# Side-chain changes in a minibinder against a cysteine methyltransferase

The target is a cysteine methyltransferase from Bacteroidales.

Target sequence: MKLPENFFSEVYDVVRQIPEGKVSTYGMVARLVGFPNHFRLVARALASLPDDHDLPAWRVVNAQGRTAPNWPGQQRMLEAEGVRFRRPGYVHLESACWNPFE

Starting binder: MEEELRRRLRELWRELFDLVAEGIGPPEELRAALRRALRSKEELKRADAEERIRILREAIADLERVLPEIRREIARQRAERARQ

Computed backbone of the complex, before any changes:
């Protein structure tokens, strides 16, 4: 299946909507843009952001709630927003996961 | 009145979202409906009370119109796959 040329921009539009104090996952973002099997491309889209971007990319974690291992500041940013962690590096998804259709 | 409209819209949004998991290569109509739903949610954050009612009613009417079409397209995709 061919991805649309604007796949990255659609990912960015979804990520911009994640509220403070909530998180989403790469798989959920992929589902929200309509390509549920392309969660790795979501990660690639976020990694392609320039350093001075204004998107809340720190609010995206993996399916287990794990923050990016090469981004130690991600947990601190999420905790500053009130996001709970079930253990270091792992977000408590049951309380923090964003449901955009709620 | 607003609470009932919100409850109905959430039902329709959930049905829409569930259809993404059922589709094999989600049809463009489904993806377009997802984009409109997310836009409506953002608009509701900024709207006053009268605008919220209007936005809710329009979003409900849109999904009630398009969901049957989307279900038919997904069913068609599955039937074609089963014959291959």
């Amino acid at each position: 299946m061919k991805l649309p040329e604007n796949f990255f921009s659609e990912v960015y539009d979804v990520v911009r909507q994640i509220p403070e104090g909530k998180v989403s996952t790469y798989g959920m973002v992929a589902r929200l843009v309509g390509f549920p099997n392309h969660f790795r491309l979501v990660a690639r889209a976020l990694a392609s952001l320039p350093d001075d971007h204004d998107l809340p990319a720190w609010r995206v974690v993996n399916a287990q709630g794990r923050t990016a291992p090469n981004w130690p500041g991600q947990q601190r940013m999420l905790e500053a927003e009130g996001v709970r962690f079930r253990r270091p590096g792992y977000v408590h998804l049951e309380s923090a996961c964003w449901n955009p259709f709620e | 009145m607003e609470e009932e409209l919100r409850r109905r819209l959430r039902e329709l949004w959930r049905e829409l979202f569930d259809l993404v998991a059922e589709g094999i290569g989600p049809p463009e109509e489904l993806r377009a409906a997802l984009r409109r739903a997310l836009r409506s949610k953002e608009e509701l954050k900024r709207a006053d009370a009268e605008e919220r009612i209007r936005i809710l009613r329009e979003a409900i009417a849109d999904l009630e119109r398009v969901l049957p079409e989307i279900r038919r397209e997904i069913a068609r995709q599955r039937a074609e796959r089963a014959r291959q």

All structures and binding changes here are computed predictions, not measurements.

## The helices and loop around target F101 and R31

Problem: In the starting binder, the first parent, W13 of helix 1 rests against target F101. What is the likely effect of W13Y?

Solution: Likely no real change in binding, so the parent stays. Y13 still meets target F101, which suggests that either aromatic ring can serve here.

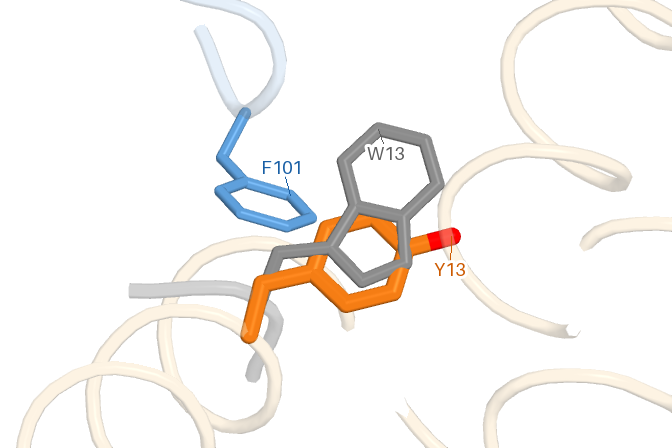
W13Y beside target F101, with the old side chain gray, the new one orange and target residues blue. Throughout, dashed lines are the polar contacts of just the one model drawn; the text goes by what most predictions agree on, which may be fewer bonds.

Problem: Binder W13 touches target F101, and binder D18 forms a salt bridge with target R31. Would dropping W13V/D18E from the panel mean missing a better predicted binder?

Solution: No, drop it; predicted binding declines sharply, and the mutant cannot be placed reliably. Valine may be too small to replace the ring, though the longer acid at position 18 could also contribute.

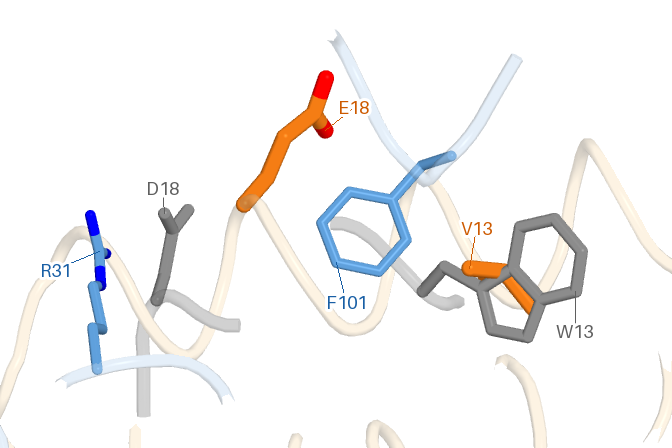
W13V/D18E with target R31 and F101.

Problem: Binder P26, in the loop, contacts target M1, while L38 of helix 2 contacts target F101. Does P26N/L38M reduce predicted affinity?

Solution: No, it leaves it about as is, and the parent stays. N26 only grazes target G34 and P36. M38 keeps the contact with target F101, plausibly because methionine resembles leucine in size and hydrophobicity.

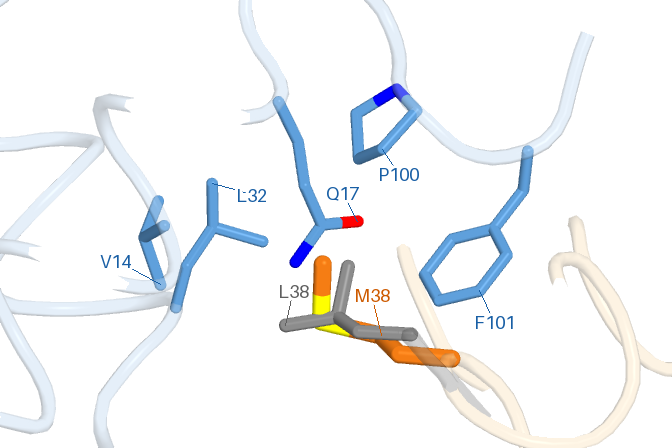
L38M among target V14, Q17, L32, P100 and F101.

Problem: Binder F17, in helix 1, lies against target M28, R31, L32 and F101, and its backbone hydrogen-bonds to that arginine. What is the likely effect of F17Y?

Solution: Likely little difference in binding, and the change is not kept. Y17 loses the contacts with target R31 but retains M28, L32 and F101, so this largely nonpolar patch seems to tolerate the added hydroxyl.

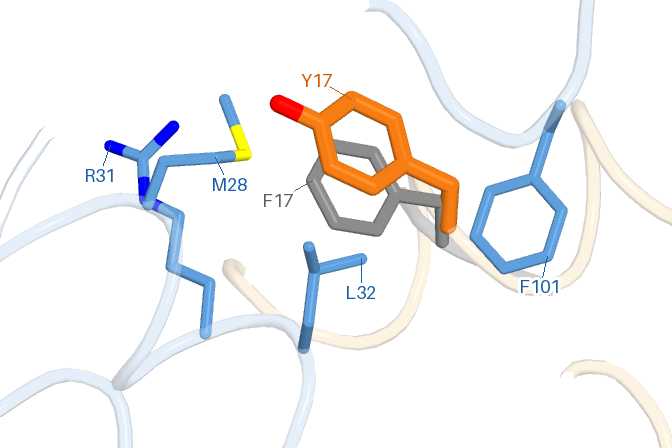
F17Y with target M28, R31, L32 and F101.

Problem: On binder helix 2, L38 touches target F101 and E42 touches target Q17. Would leaving out L38Y/E42N mean missing a predicted gain?

Solution: No; modelled binding declines, and no dependable pose emerges. Tyrosine may crowd the interface, or asparagine may be too short to reach target Q17.

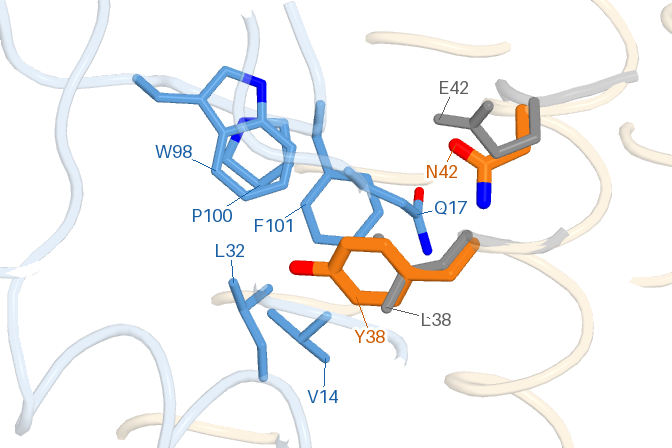
L38Y/E42N laid onto the parent's pose, near target Q17, L32, W98, P100 and F101.

Problem: Binder F17 covers target M28, R31, L32 and F101, while A21 in the loop just brushes target R31. Does F17E/A21W reduce predicted affinity?

Solution: Yes, it reduces it, and the binder's placement becomes uncertain. A charge against nonpolar side chains is a likely cost, although the bulky tryptophan may share the blame.

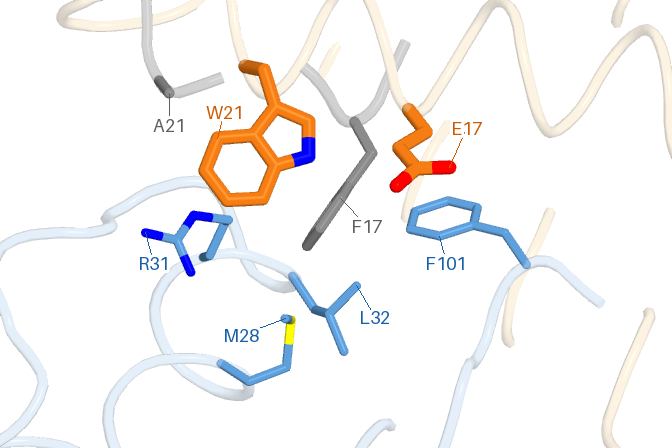
F17E/A21W with target M28, R31, L32 and F101.

Problem: The binder's own R31, in helix 2, forms a salt bridge with target E10 and lies against target G34 and F35. What is the likely effect of R31F?

Solution: Likely no real change in binding, and the parent stands. The pose shifts, with F31 meeting target R31 and P36 and binder F17 trading target R31 and L32 for N99 and P100. The new packing may offset the lost salt bridge.

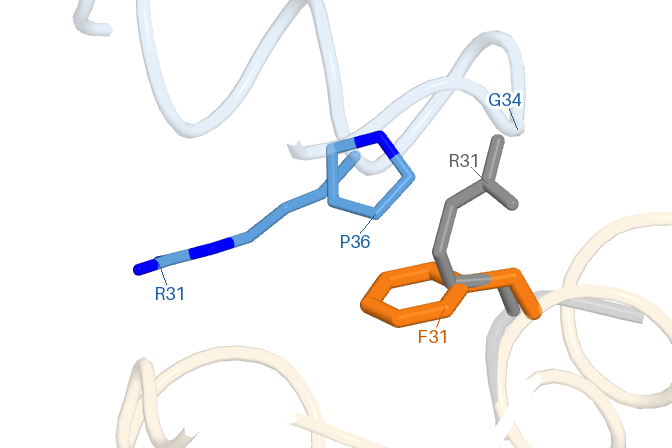
R31F near target R31, G34 and P36, with the old binder laid onto the new pose.

Problem: Binder F17 sits on the patch around target M28 and L32, and shares target F101 with binder L38. Would discarding F17K/L38M mean missing a better predicted binder?

Solution: No; computed binding falls steeply, with no trustworthy pose. Since L38M is tolerated alongside P26N, suspicion falls on the lysine, whose charge would be costly to bury.

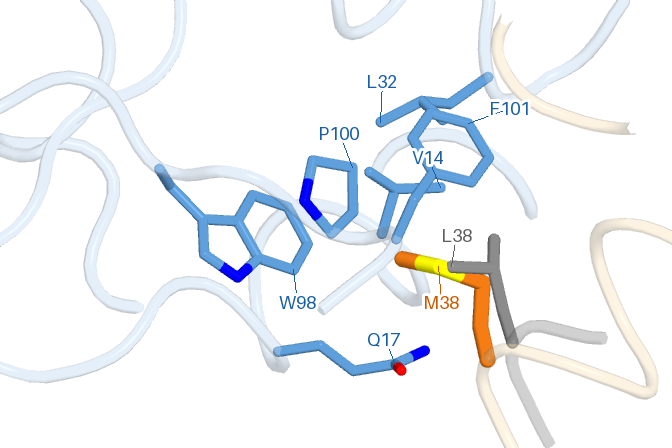
L38M with target V14, Q17, L32, W98, P100 and F101.

## The loop near target M1 and the helices near target P100

Problem: Binder G25, in the loop, makes only glancing contact with target M1. Does G25L reduce predicted affinity?

Solution: Yes, it lowers it. Without a reliable pose, contacts cannot explain the loss, but a branched hydrophobic side chain may suit this loop position poorly.

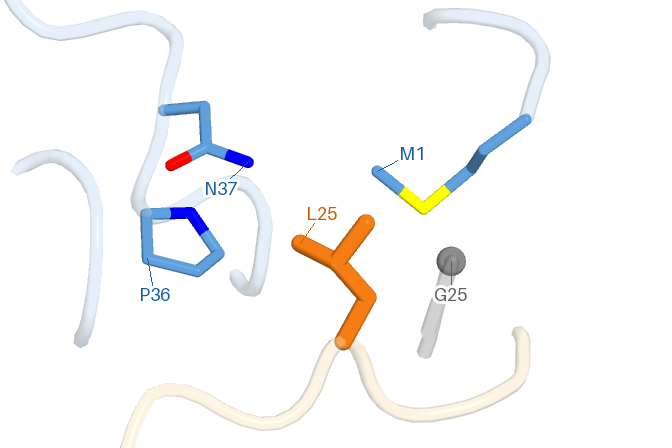
G25L with target M1, P36 and N37.

Problem: Binder G25 skims target M1, and A37 of helix 2 touches target F101. What is the likely effect of G25E/A37L?

Solution: Likely a gain in binding, and this mutant becomes the parent. Neither new residue holds a steady target contact. Binder P26 moves from target M1 to P36, and binder K41 loses its packing against target P100 and its bond to E102. These shifts do not clearly explain the gain, and neither change can claim it alone.

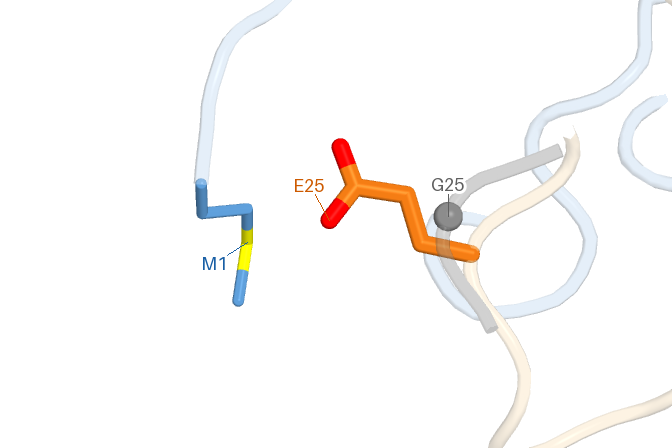
G25E beside target M1.

Problem: In the new parent, R14 of helix 1 touches target F101. Loop residue V20 contacts target R31 and P36, with a backbone hydrogen bond to that arginine. Would dropping R14E/V20A mean missing a predicted gain?

Solution: No, drop it; predicted binding is far weaker. E14 still reaches target F101, but A20 retains only P36, and binder F17 also loses its backbone bond to target R31. Valine's bulk may help seat the loop there, though the charge reversal could matter too.

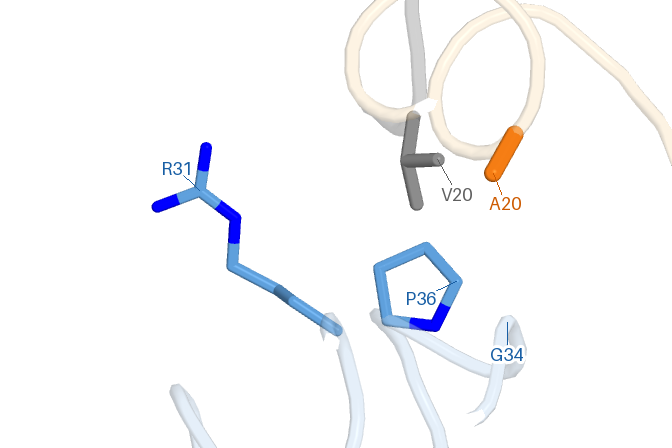
V20A with target R31, G34 and P36.

Problem: Binder K41, in helix 2, hydrogen-bonds to the backbone of target P100. Does K41A reduce predicted affinity?

Solution: No, it raises it, and K41A joins the parent. Binder A41, L9 and L37 all gain contact with target F101 as binder F17 loses it, and binder L38 reaches target L32. A small nonpolar residue probably lets the helices settle around the target's ring, outweighing the lost bond.

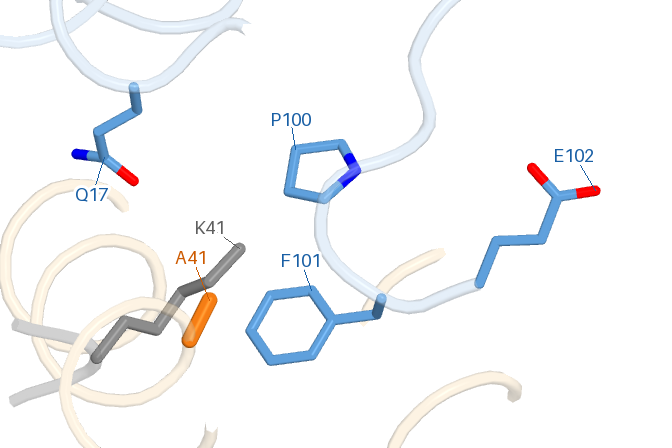
K41A with target Q17, P100, F101 and E102.

## The surface from target Q17 to N37

Problem: The backbone of binder I24, in the loop, hydrogen-bonds to target N37, and binder E42 leans on target Q17. What is the likely effect of I24L/E42T?

Solution: Likely a large loss in binding. T42 hydrogen-bonds to target Q17, but L24 merely brushes target M1. The backbone bonds from binder V20 to target R31 and binder G23 to target N37 also disappear. The loop seems to be unseated, though either change could be responsible.

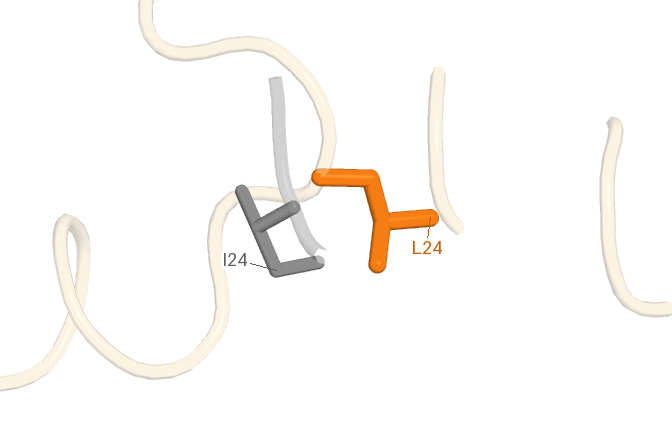
I24L, with no target residue near enough to draw.

Problem: Binder F17 now contacts target M28, R31 and L32, with its backbone bonded to the arginine, and binder L37 touches target F101. Would omitting F17V/L37A mean missing a better predicted binder?

Solution: Yes, keep it; it is predicted to bind better and becomes the parent. V17 retains target M28 and the backbone bond, and A37 still meets target F101. Binder L34 replaces L38 against target L32, A41 reaches target P100, and E42 hydrogen-bonds to target Q17. The two smaller side chains may together let helix 2 fit more closely.

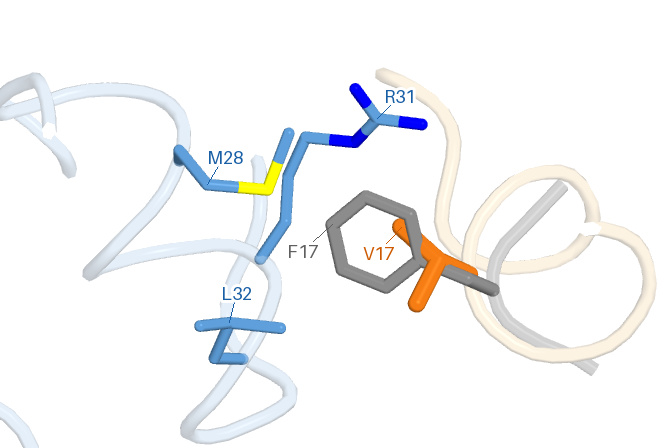
F17V with target M28, R31 and L32.

Problem: In this parent, E25 rests on target M1, and binder R31 lies along target G34 and F35. Does E25N/R31V reduce predicted affinity?

Solution: Yes, greatly. N25 scarcely reaches target M1, and V31 keeps only target G34. Despite new packing elsewhere, binder V17 and V20 lose their backbone bonds to target R31, and G23 loses its bond to target N37. Either change may have displaced the loop.

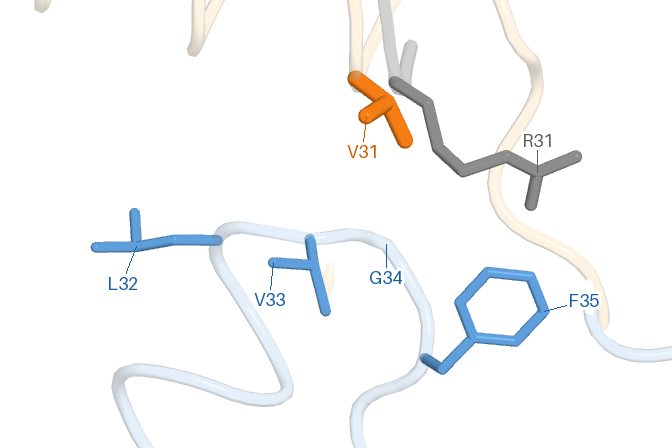
R31V with target L32, V33, G34 and F35.

Problem: Binder E25 touches target M1, while binder E42 both contacts and hydrogen-bonds to target Q17. What is the likely effect of E25G/E42H?

Solution: Likely a steep loss in binding. Both new residues nearly lose touch with their partners, and the same backbone bonds to target R31 and N37 vanish. One or both glutamates probably help hold the binder in register.

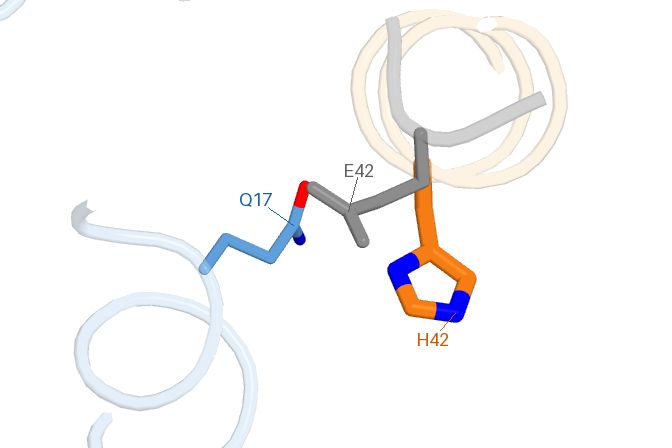
E42H beside target Q17.

Problem: Binder P26 sits against target G34 and P36, and binder A37 against target F101. Would dropping P26T/A37Y mean missing a predicted gain?

Solution: No; modelled binding is much weaker, and the pose is unreliable. Asparagine at position 26 is tolerated in an earlier parent, so crowding by tyrosine is a reasonable guess, but proline's rigidity may matter here too.

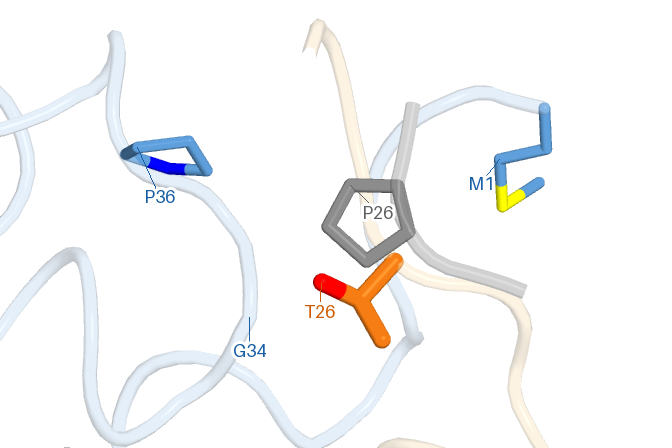
P26T with target M1, G34 and P36.

## The whole interface

The best design carries F17V/G25E/K41A, with position 37 back at alanine. It has a confidently modelled interface and is predicted to bind far better than the start.

Final binder: MEEELRRRLRELWRELVDLVAEGIEPPEELRAALRRALRSAEELKRADAEERIRILREAIADLERVLPEIRREIARQRAERARQ

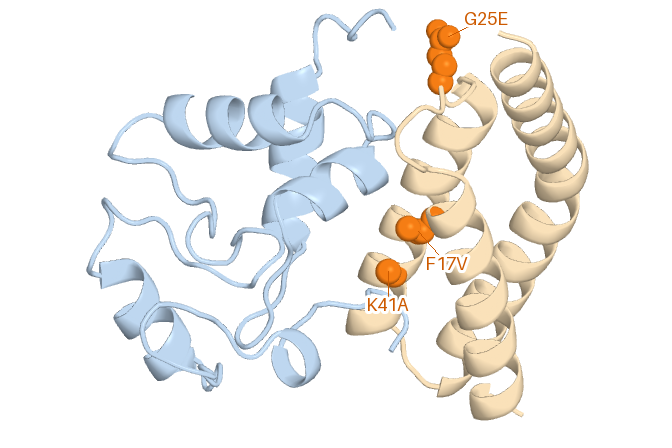
The final complex, with the target pale blue, the binder pale orange and the side chains that differ from the start as orange spheres.

The predictions favor a close, mostly nonpolar fit around target F101, supplied by binder L9, R10, W13, A37, A41 and L44. Tryptophan or tyrosine suits binder position 13, and leucine or methionine suits nearby 38. Alanine at 41 is the only gain traced to a single change. At binder position 17, facing target M28, they favor an uncharged hydrophobic residue, and valine is large enough.

They also favor keeping the backbone bonds from binder V17 and V20 to target R31 and from G23 to target N37, with I24, E25 and P26 retained in the loop. On helix 2, binder R35 pairs with target E10, and E42 hydrogen-bonds to target Q17.

The binder changes to avoid are leucine at 25 and, less certainly because they appear only in double mutants, a charge at 17, tyrosine at 37 or 38, valine at 13 or 31, alanine at 20, and replacement of I24 or E42.